The starting design is a 119-residue nanobody modelled against a putative zinc ribbon domain-containing protein. All structures and outcomes described here are computed predictions, and none comes from an experiment.

Target sequence: MDQTTKQMCESCGMPTDDKTSSKFDTRYCIYCQDQNTRVLKSKKEVREGSIQAAMRLMNKSRKEAEKMADEMMSKLPRWQTQKRIS

Starting nanobody: QWQLVESGGGLVQAGGSLRLSCTASGFKLKTYVTGWYRQTAGNEREWVASIISGLFTYYADSVKGRFTISRDNAKNTVYLQMNSLKPEDTAVYYCATYYPKGGTLEAYWGQGTPVTVSS

Structure prediction before any mutation:
């Protein structure tokens, strides 16, 4: 990507822009980080949302959607295990 | 005003190729999820392919290896390159863009472009 990298939520993978990025942490979208409480959705909650989106948008069975959600989330920065080194 | 306009459909022999285009006006496709769907008479609309955020593309099993979804942000256009076409691919092809509204994803549909694959 070229200039700014505000193109996707690092938690759920959905595309973002200035209006859908969280005001508290621009790595996340407003659907993953509550704009009143600052609380991030848990991994379980994000996973369930991703499953439901795949079922609805891509006509996936729940089992297929679970596999897809797990594979997608494994590639997103919030859920990658080796890189949170400060 | 938002518009989605599909183009590139037509008549093609089996084994041939077509490239469908879905051009948006009034909004930027790169900030939304876009997919291709197809429908034959008497049947429900079938998902074909989706592009999410530019990192993730997904395909229905029936088209994997033959179809490629891509996006050109400068032209505000999503493409479906269809190779090795089969008569079973005959359908009206629609693009749809999903956008957030009130905590859900809502669909905005194009009007469709017909594809006929002759044997």
């Amino acid at each position: 990507m070229d200039q700014t990298t505000k193109q996707m939520c690092e938690s759920c993978g959905m595309p973002t822009d200035d209006k859908t990025s969280s005001k508290f942490d621009t790595r996340y979208c407003i659907y993953c980080q509550d704009q009143n409480t600052r609380v991030l959705k848990s991994k379980k909650e994000v996973r369930e949302g991703s499953i439901q989106a795949a079922m609805r948008l891509m006509n996936k069975s729940r089992k297929e959607a679970e596999k897809m959600a797990d594979e997608m989330m494994s590639k997103l920065p919030r859920w990658q295990t080796q890189k949170r080194i400060s | 005003q938002w518009q989605l306009v599909e183009s590139g459909g037509g008549l093609v022999q089996a084994g041939g190729s077509l490239r469908l285009s879905c051009t948006a006006s009034g909004f930027k496709l790169k900030t939304y999820v876009t997919g291709w769907y197809r429908q034959t008479a008497g049947n429900e609309r079938e998902w074909v392919a989706s592009i999410i955020s530019g990192l993730f593309t997904y395909y229905a099993d029936s088209v994997k290896g033959r179809f490629t979804i891509s996006r050109d942000n400068a032209k505000n256009t999503v493409y479906l390159q269809m190779n090795s076409l089969k008569p079973e691919d005959t359908a009206v092809y629609y693009c749809a863009t999903y956008y957030p509204k009130g905590g859900t994803l809502e669909a905005y549909w194009g009007q469709g472009t017909p594809v006929t694959v002759s044997s």

Numbering runs sequentially along each chain, without an antibody scheme. In the binder's CDR1 loop, Thr31 rests against target Asp17 and Val33 against target Met14. In CDR2, Ser53, Leu55 and Phe56 gather around target Met8, while Tyr58 meets target Met58 and Met68. CDR3 reaches target Met14, Tyr31, Arg56 and Leu57. From the framework, Tyr37 hydrogen-bonds to the backbone of target Leu57, and Trp47 lies against target Met58 and Lys60.

Each variant is compared with the current lead, which is initially this design.

## Phe56Tyr

Q: What does adding a hydroxyl with Phe56Tyr do in CDR2?

A: The modelled interaction gets far weaker. Phe56 sits among target Met8, Met72, Lys75 and Leu76, whereas the tyrosine variant cannot be placed reliably. This largely greasy patch may offer the hydroxyl no partner.

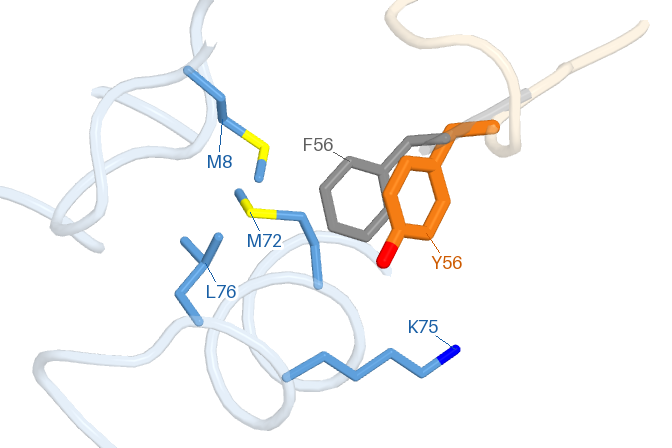
Phe56Tyr near target Met8, Met72, Lys75 and Leu76, with the old side chain gray, the new one orange and target residues blue. The close-ups each come from a single predicted structure, whose polar contacts are dashed; the text counts only contacts that most of the models share.

## Lys30Met

Q: Does removing a CDR1 charge with Lys30Met matter?

A: Predicted binding is about the same, so lysine stays. Both side chains only graze target Gln7 and Pro15.

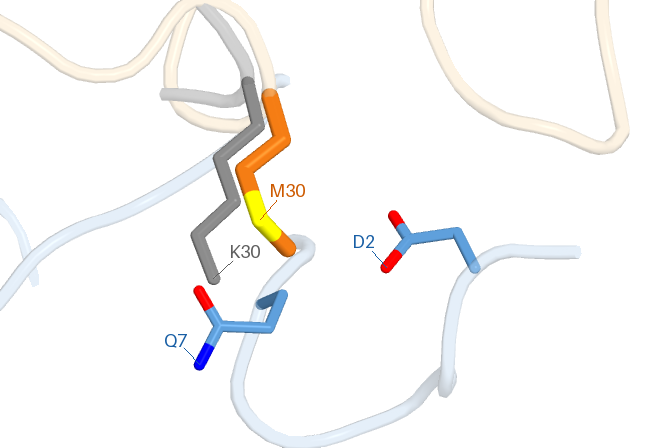
Lys30Met with target Asp2 and Gln7.

## Ser53Trp

Q: How does the much larger side chain of Ser53Trp fare in CDR2?

A: It is computed to be highly unfavorable. Serine fits against target Met8, but with tryptophan the model finds no dependable binding arrangement. The indole is probably too bulky for the space.

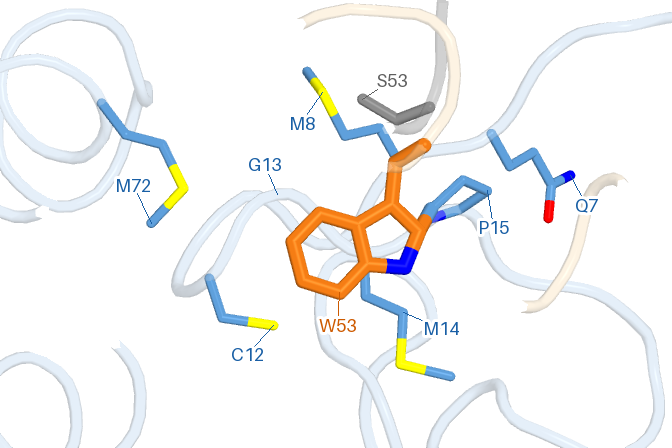
Ser53Trp with target Met8, Gly13, Met14 and Pro15.

## Lys30Ser

Q: What about shortening a CDR1 side chain with Lys30Ser?

A: The modelled interface holds steady, and the mutation is not kept. Lysine brushes target Gln7 and Pro15, and serine only Pro15. As with methionine, the result suggests that this side chain contributes little.

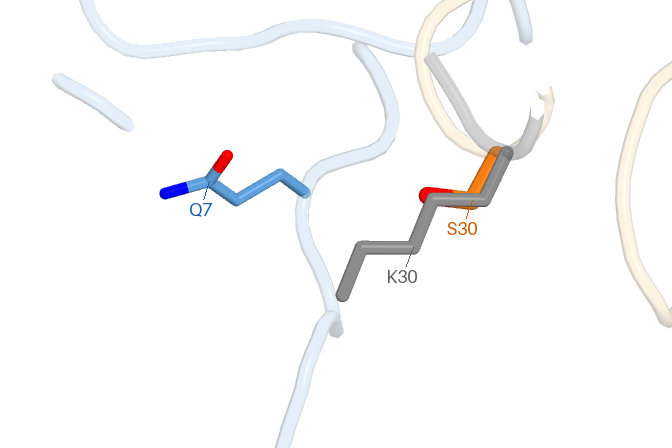
Lys30Ser with target Gln7.

## Ser53Tyr

Q: What happens with a single aromatic ring, Ser53Tyr?

A: The modelled interface deteriorates sharply. Serine's contact with target Met8 gives way to an uncertain placement of the nanobody. Crowding would plausibly explain both aromatic results here.

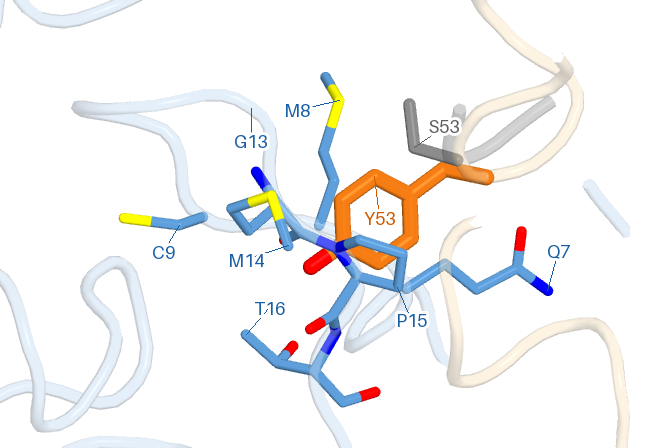
Ser53Tyr, laid onto the earlier design's pose, with target Met8, Gly13, Met14 and Pro15.

## Glu106Asp

Q: Does a shorter acid in CDR3, Glu106Asp, make a difference?

A: The modelled interaction is essentially unchanged, so glutamate remains. Both residues carry a negative charge and make only glancing contact with target Arg56.

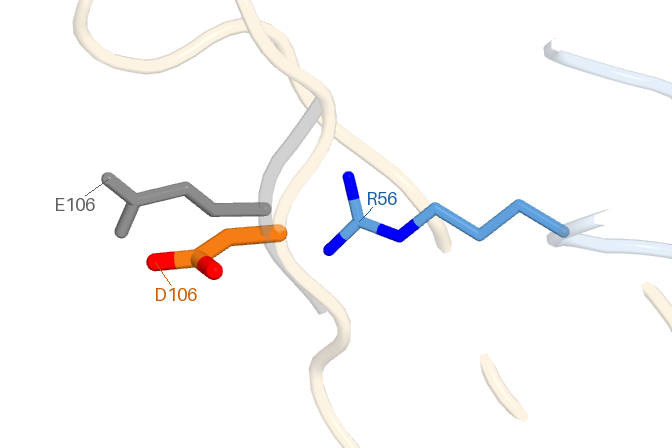
Glu106Asp with target Arg56.

## Leu105Trp

Q: How does the target respond to Leu105Trp in CDR3?

A: The modelled interaction gets stronger, and this variant becomes the current lead. Tryptophan keeps leucine's contacts with target Met14 and Leu57 and its backbone hydrogen bond to target Arg56, while also reaching target Ala53. Elsewhere, binder Ser50 picks up target Met58. The broad ring likely covers this nonpolar surface more fully.

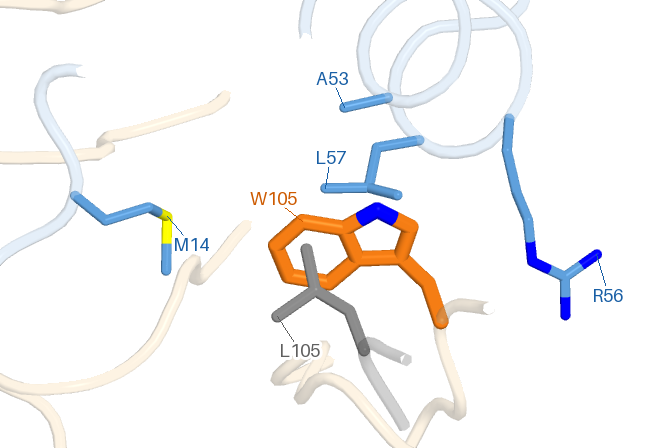
Leu105Trp with target Met14, Ala53, Arg56 and Leu57.

## Pro100Arg

Q: What comes of replacing a rigid CDR3 residue through Pro100Arg?

A: The mutation is predicted to boost binding and is carried forward. Both residues lie against target Tyr31. Binder Val33 shifts from target Met14 to Pro15, and binder Ile52 gains target Met58. Arginine's long, cationic side chain may suit the aromatic ring, though the contacts alone do not settle the cause.

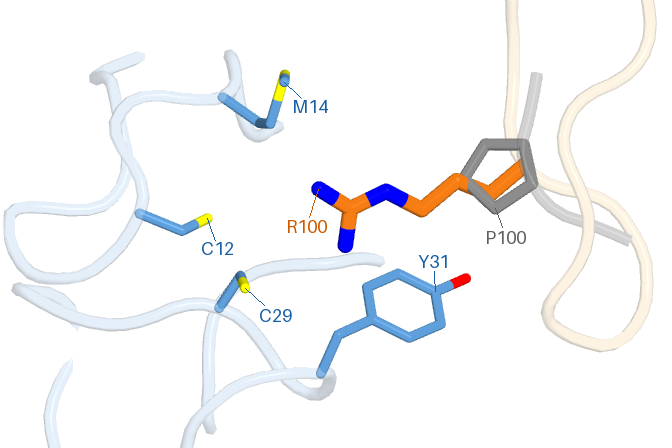
Pro100Arg with target Cys12, Met14, Cys29 and Tyr31.

## Ser50Phe

Q: What does an aromatic ring do at the start of CDR2, in Ser50Phe?

A: The modelled interface deteriorates, so serine stays. Phenylalanine retains target Met58 and adds target Leu57, but binder Val33 loses that leucine and binder Ile52 loses that methionine. The ring seems to gain its place by displacing its neighbors.

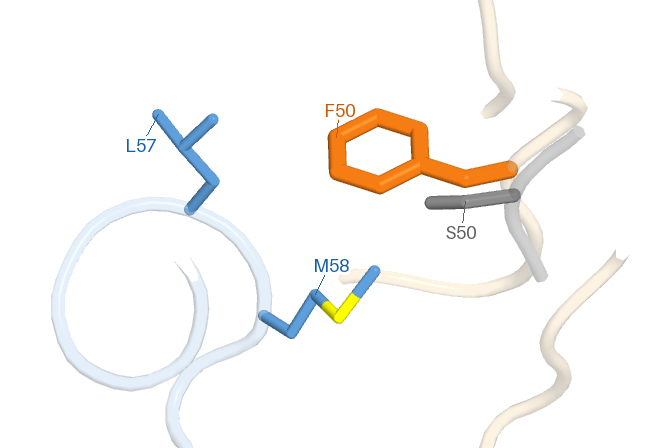
Ser50Phe with target Leu57 and Met58.

## Val33Met

Q: How does a longer, more flexible CDR1 side chain, Val33Met, compare?

A: It is predicted to diminish binding and is set aside. Valine touches target Pro15 and Leu57, while methionine keeps only Leu57. Binder Ser50 also loses target Met58. A compact, branched shape may bridge this spot better.

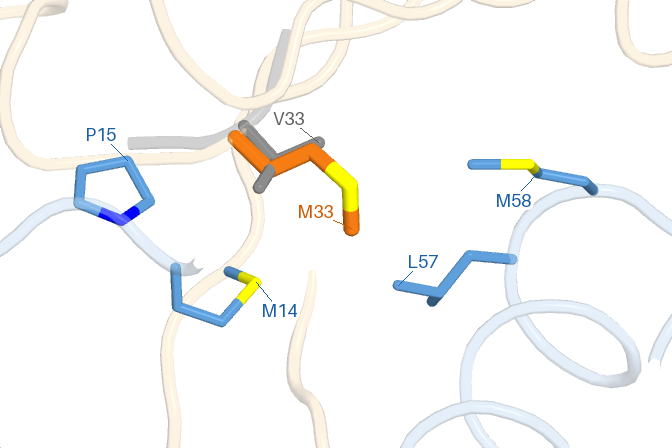
Val33Met with target Met14, Pro15, Leu57 and Met58.

## Thr31Ser

Q: Does dropping a methyl group with Thr31Ser matter in CDR1?

A: The modelled interface improves, making this the current lead. Serine stays against target Asp17 and adds a hydrogen bond to it, although binder Ser50 loses target Met58. Without the methyl, the hydroxyl may turn more freely toward its partner.

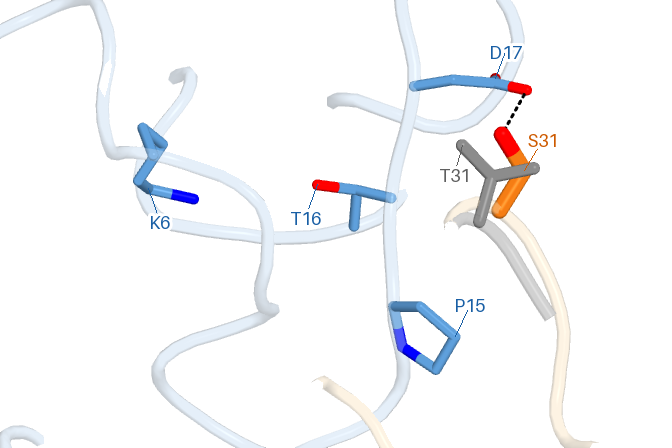
Thr31Ser with target Pro15, Thr16 and Asp17.

## Val33Ile

Q: What if the side chain grows by one carbon, as in Val33Ile?

A: The change is computed to be roughly neutral, and valine stays. Isoleucine preserves the contacts with target Pro15 and Leu57, though binder Ile52 loses target Met14. Unlike methionine, it shares valine's branching near the backbone, which may be why it is tolerated.

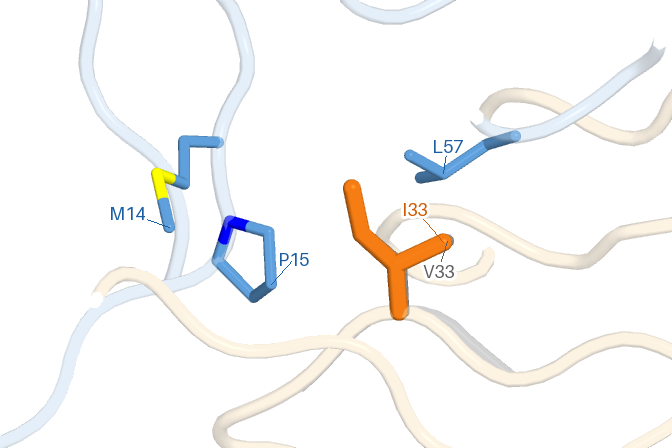
Val33Ile with target Met14, Pro15 and Leu57.

## Arg100Gly

Q: What follows when Arg100Gly removes a CDR3 side chain?

A: The modelled interaction gets much weaker, so arginine is retained. Glycine makes a backbone hydrogen bond to target Tyr31 but gives up the packing against it, and binder Val33 moves from target Leu57 to Met14. Lost side-chain contact and a floppier loop could both contribute.

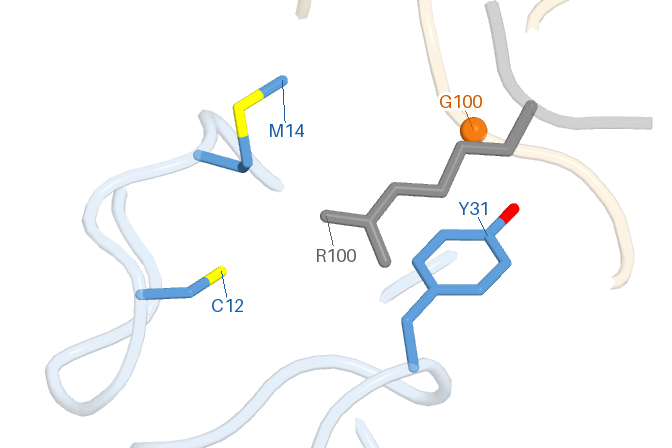
Arg100Gly with target Cys12, Met14 and Tyr31.

## Trp105Ala

Q: How does Trp105Ala, which leaves a methyl in place of the ring system, fare?

A: It is computed to be strongly unfavorable and is dropped. Alanine makes a backbone hydrogen bond to target Arg56, but tryptophan's packing against target Met14, Ala53 and Leu57 disappears. Binder Val33 trades target Leu57 for Met14, and binder Ile52 loses target Met58. Across alanine, leucine and tryptophan, more nonpolar surface appears to help.

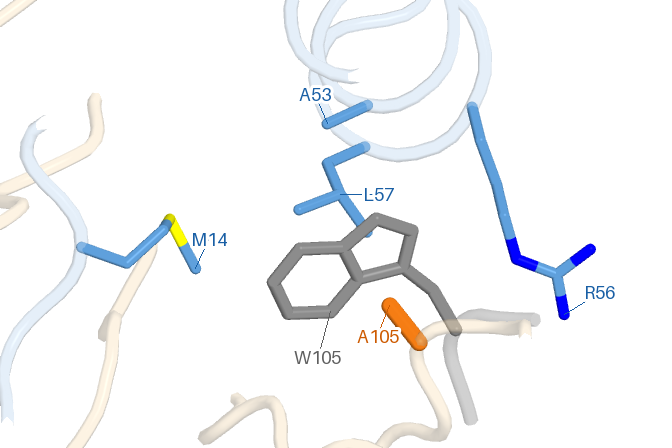
Trp105Ala with target Met14, Ala53, Arg56 and Leu57.

## Ser31Arg

Q: What does a positive charge in CDR1, Ser31Arg, bring?

A: The modelled interaction gets weaker, and serine remains. Arginine still touches target Asp17 but lacks serine's hydrogen bond. Geometry seems to count for more here than pairing opposite charges.

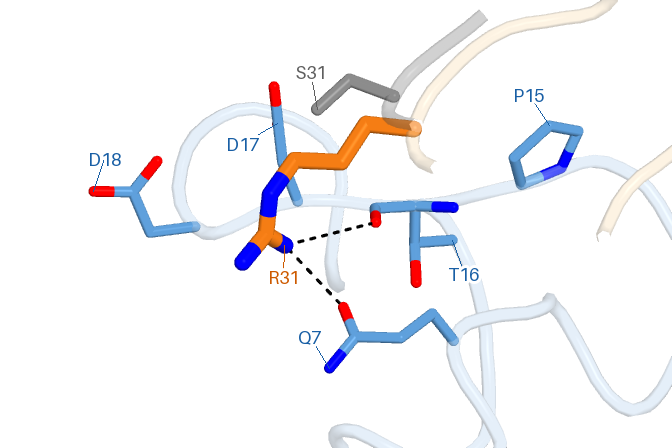
Ser31Arg with target Pro15, Thr16, Asp17 and Asp18.

## Tyr98Arg

Q: Does exchanging a ring for a long charged chain, Tyr98Arg, matter in CDR3?

A: Predicted binding stays about level, so tyrosine is kept. Arginine also lies against target Leu57, perhaps through its hydrocarbon stem, while binder Val33 loses contact with that leucine.

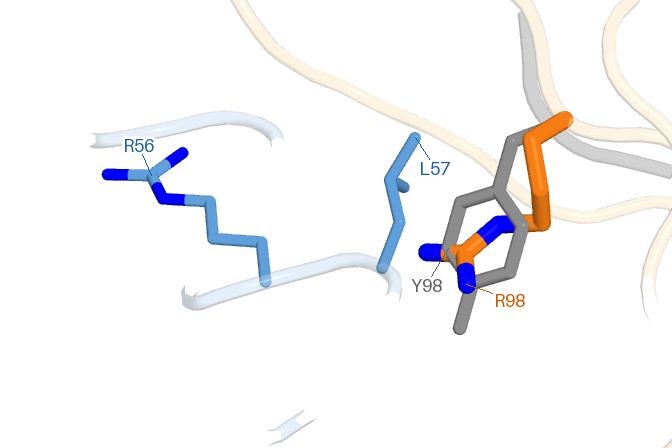
Tyr98Arg with target Arg56 and Leu57.

## Tyr32Phe

Q: What is the effect of removing a CDR1 hydroxyl with Tyr32Phe?

A: The modelled interface is much the same, and the current lead stands. Either ring merely skims target Pro15, so the hydroxyl appears to add little.

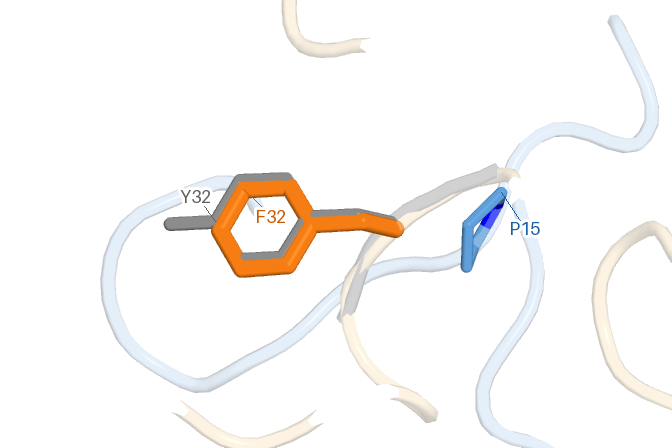
Tyr32Phe with target Pro15.

## Tyr98Thr

Q: How does a small, branched CDR3 residue, Tyr98Thr, compare?

A: It is predicted to diminish binding and is not adopted. Threonine still touches target Leu57, while binder Val33 shifts from that leucine to target Met14. The arginine variant loses the same Val33 contact without penalty, so threonine's shorter reach is the likelier cause.

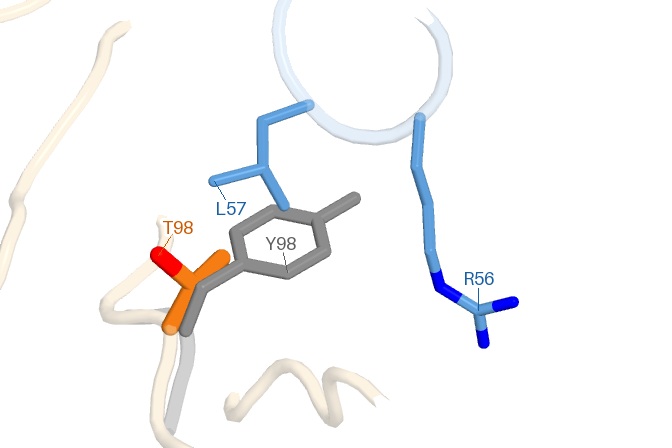
Tyr98Thr with target Arg56 and Leu57.

## What this target wants

The best design of the series is Thr31Ser/Pro100Arg/Leu105Trp. Its modelled interaction is far stronger than the starting design's, and its interface is predicted with confidence.

Final nanobody: QWQLVESGGGLVQAGGSLRLSCTASGFKLKSYVTGWYRQTAGNEREWVASIISGLFTYYADSVKGRFTISRDNAKNTVYLQMNSLKPEDTAVYYCATYYRKGGTWEAYWGQGTPVTVSS

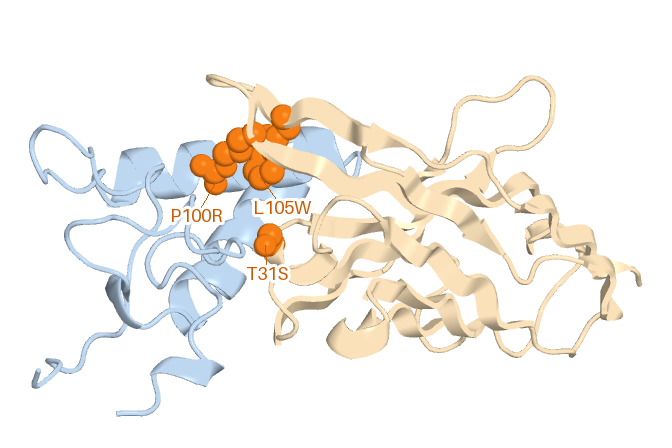
The final complex, with the target pale blue, the binder pale orange and the Thr31Ser/Pro100Arg/Leu105Trp side chains as orange spheres.

The predictions favor a binder that covers the target's methionine- and leucine-rich surface. That means tryptophan at binder position 105, over target Met14, Ala53 and Leu57, and phenylalanine at 56, among target Met8, Met72, Lys75 and Leu76. They also favor arginine at 100 against target Tyr31, and serine at 31 to hydrogen-bond with target Asp17. Binder position 33 suits valine or isoleucine, and 98 suits a long side chain such as tyrosine or arginine. Binder Tyr37, Trp47, Ile52 and Tyr58 make contacts too, but their preferences are untested.

The predictions disfavor aromatic bulk at binder positions 50 and 53, a hydroxyl on the ring at 56, methionine at 33, arginine at 31, and small side chains at 98, 100 and 105. At the fringe of the interface, the mutations tried at binder positions 30, 32 and 106 make little computed difference.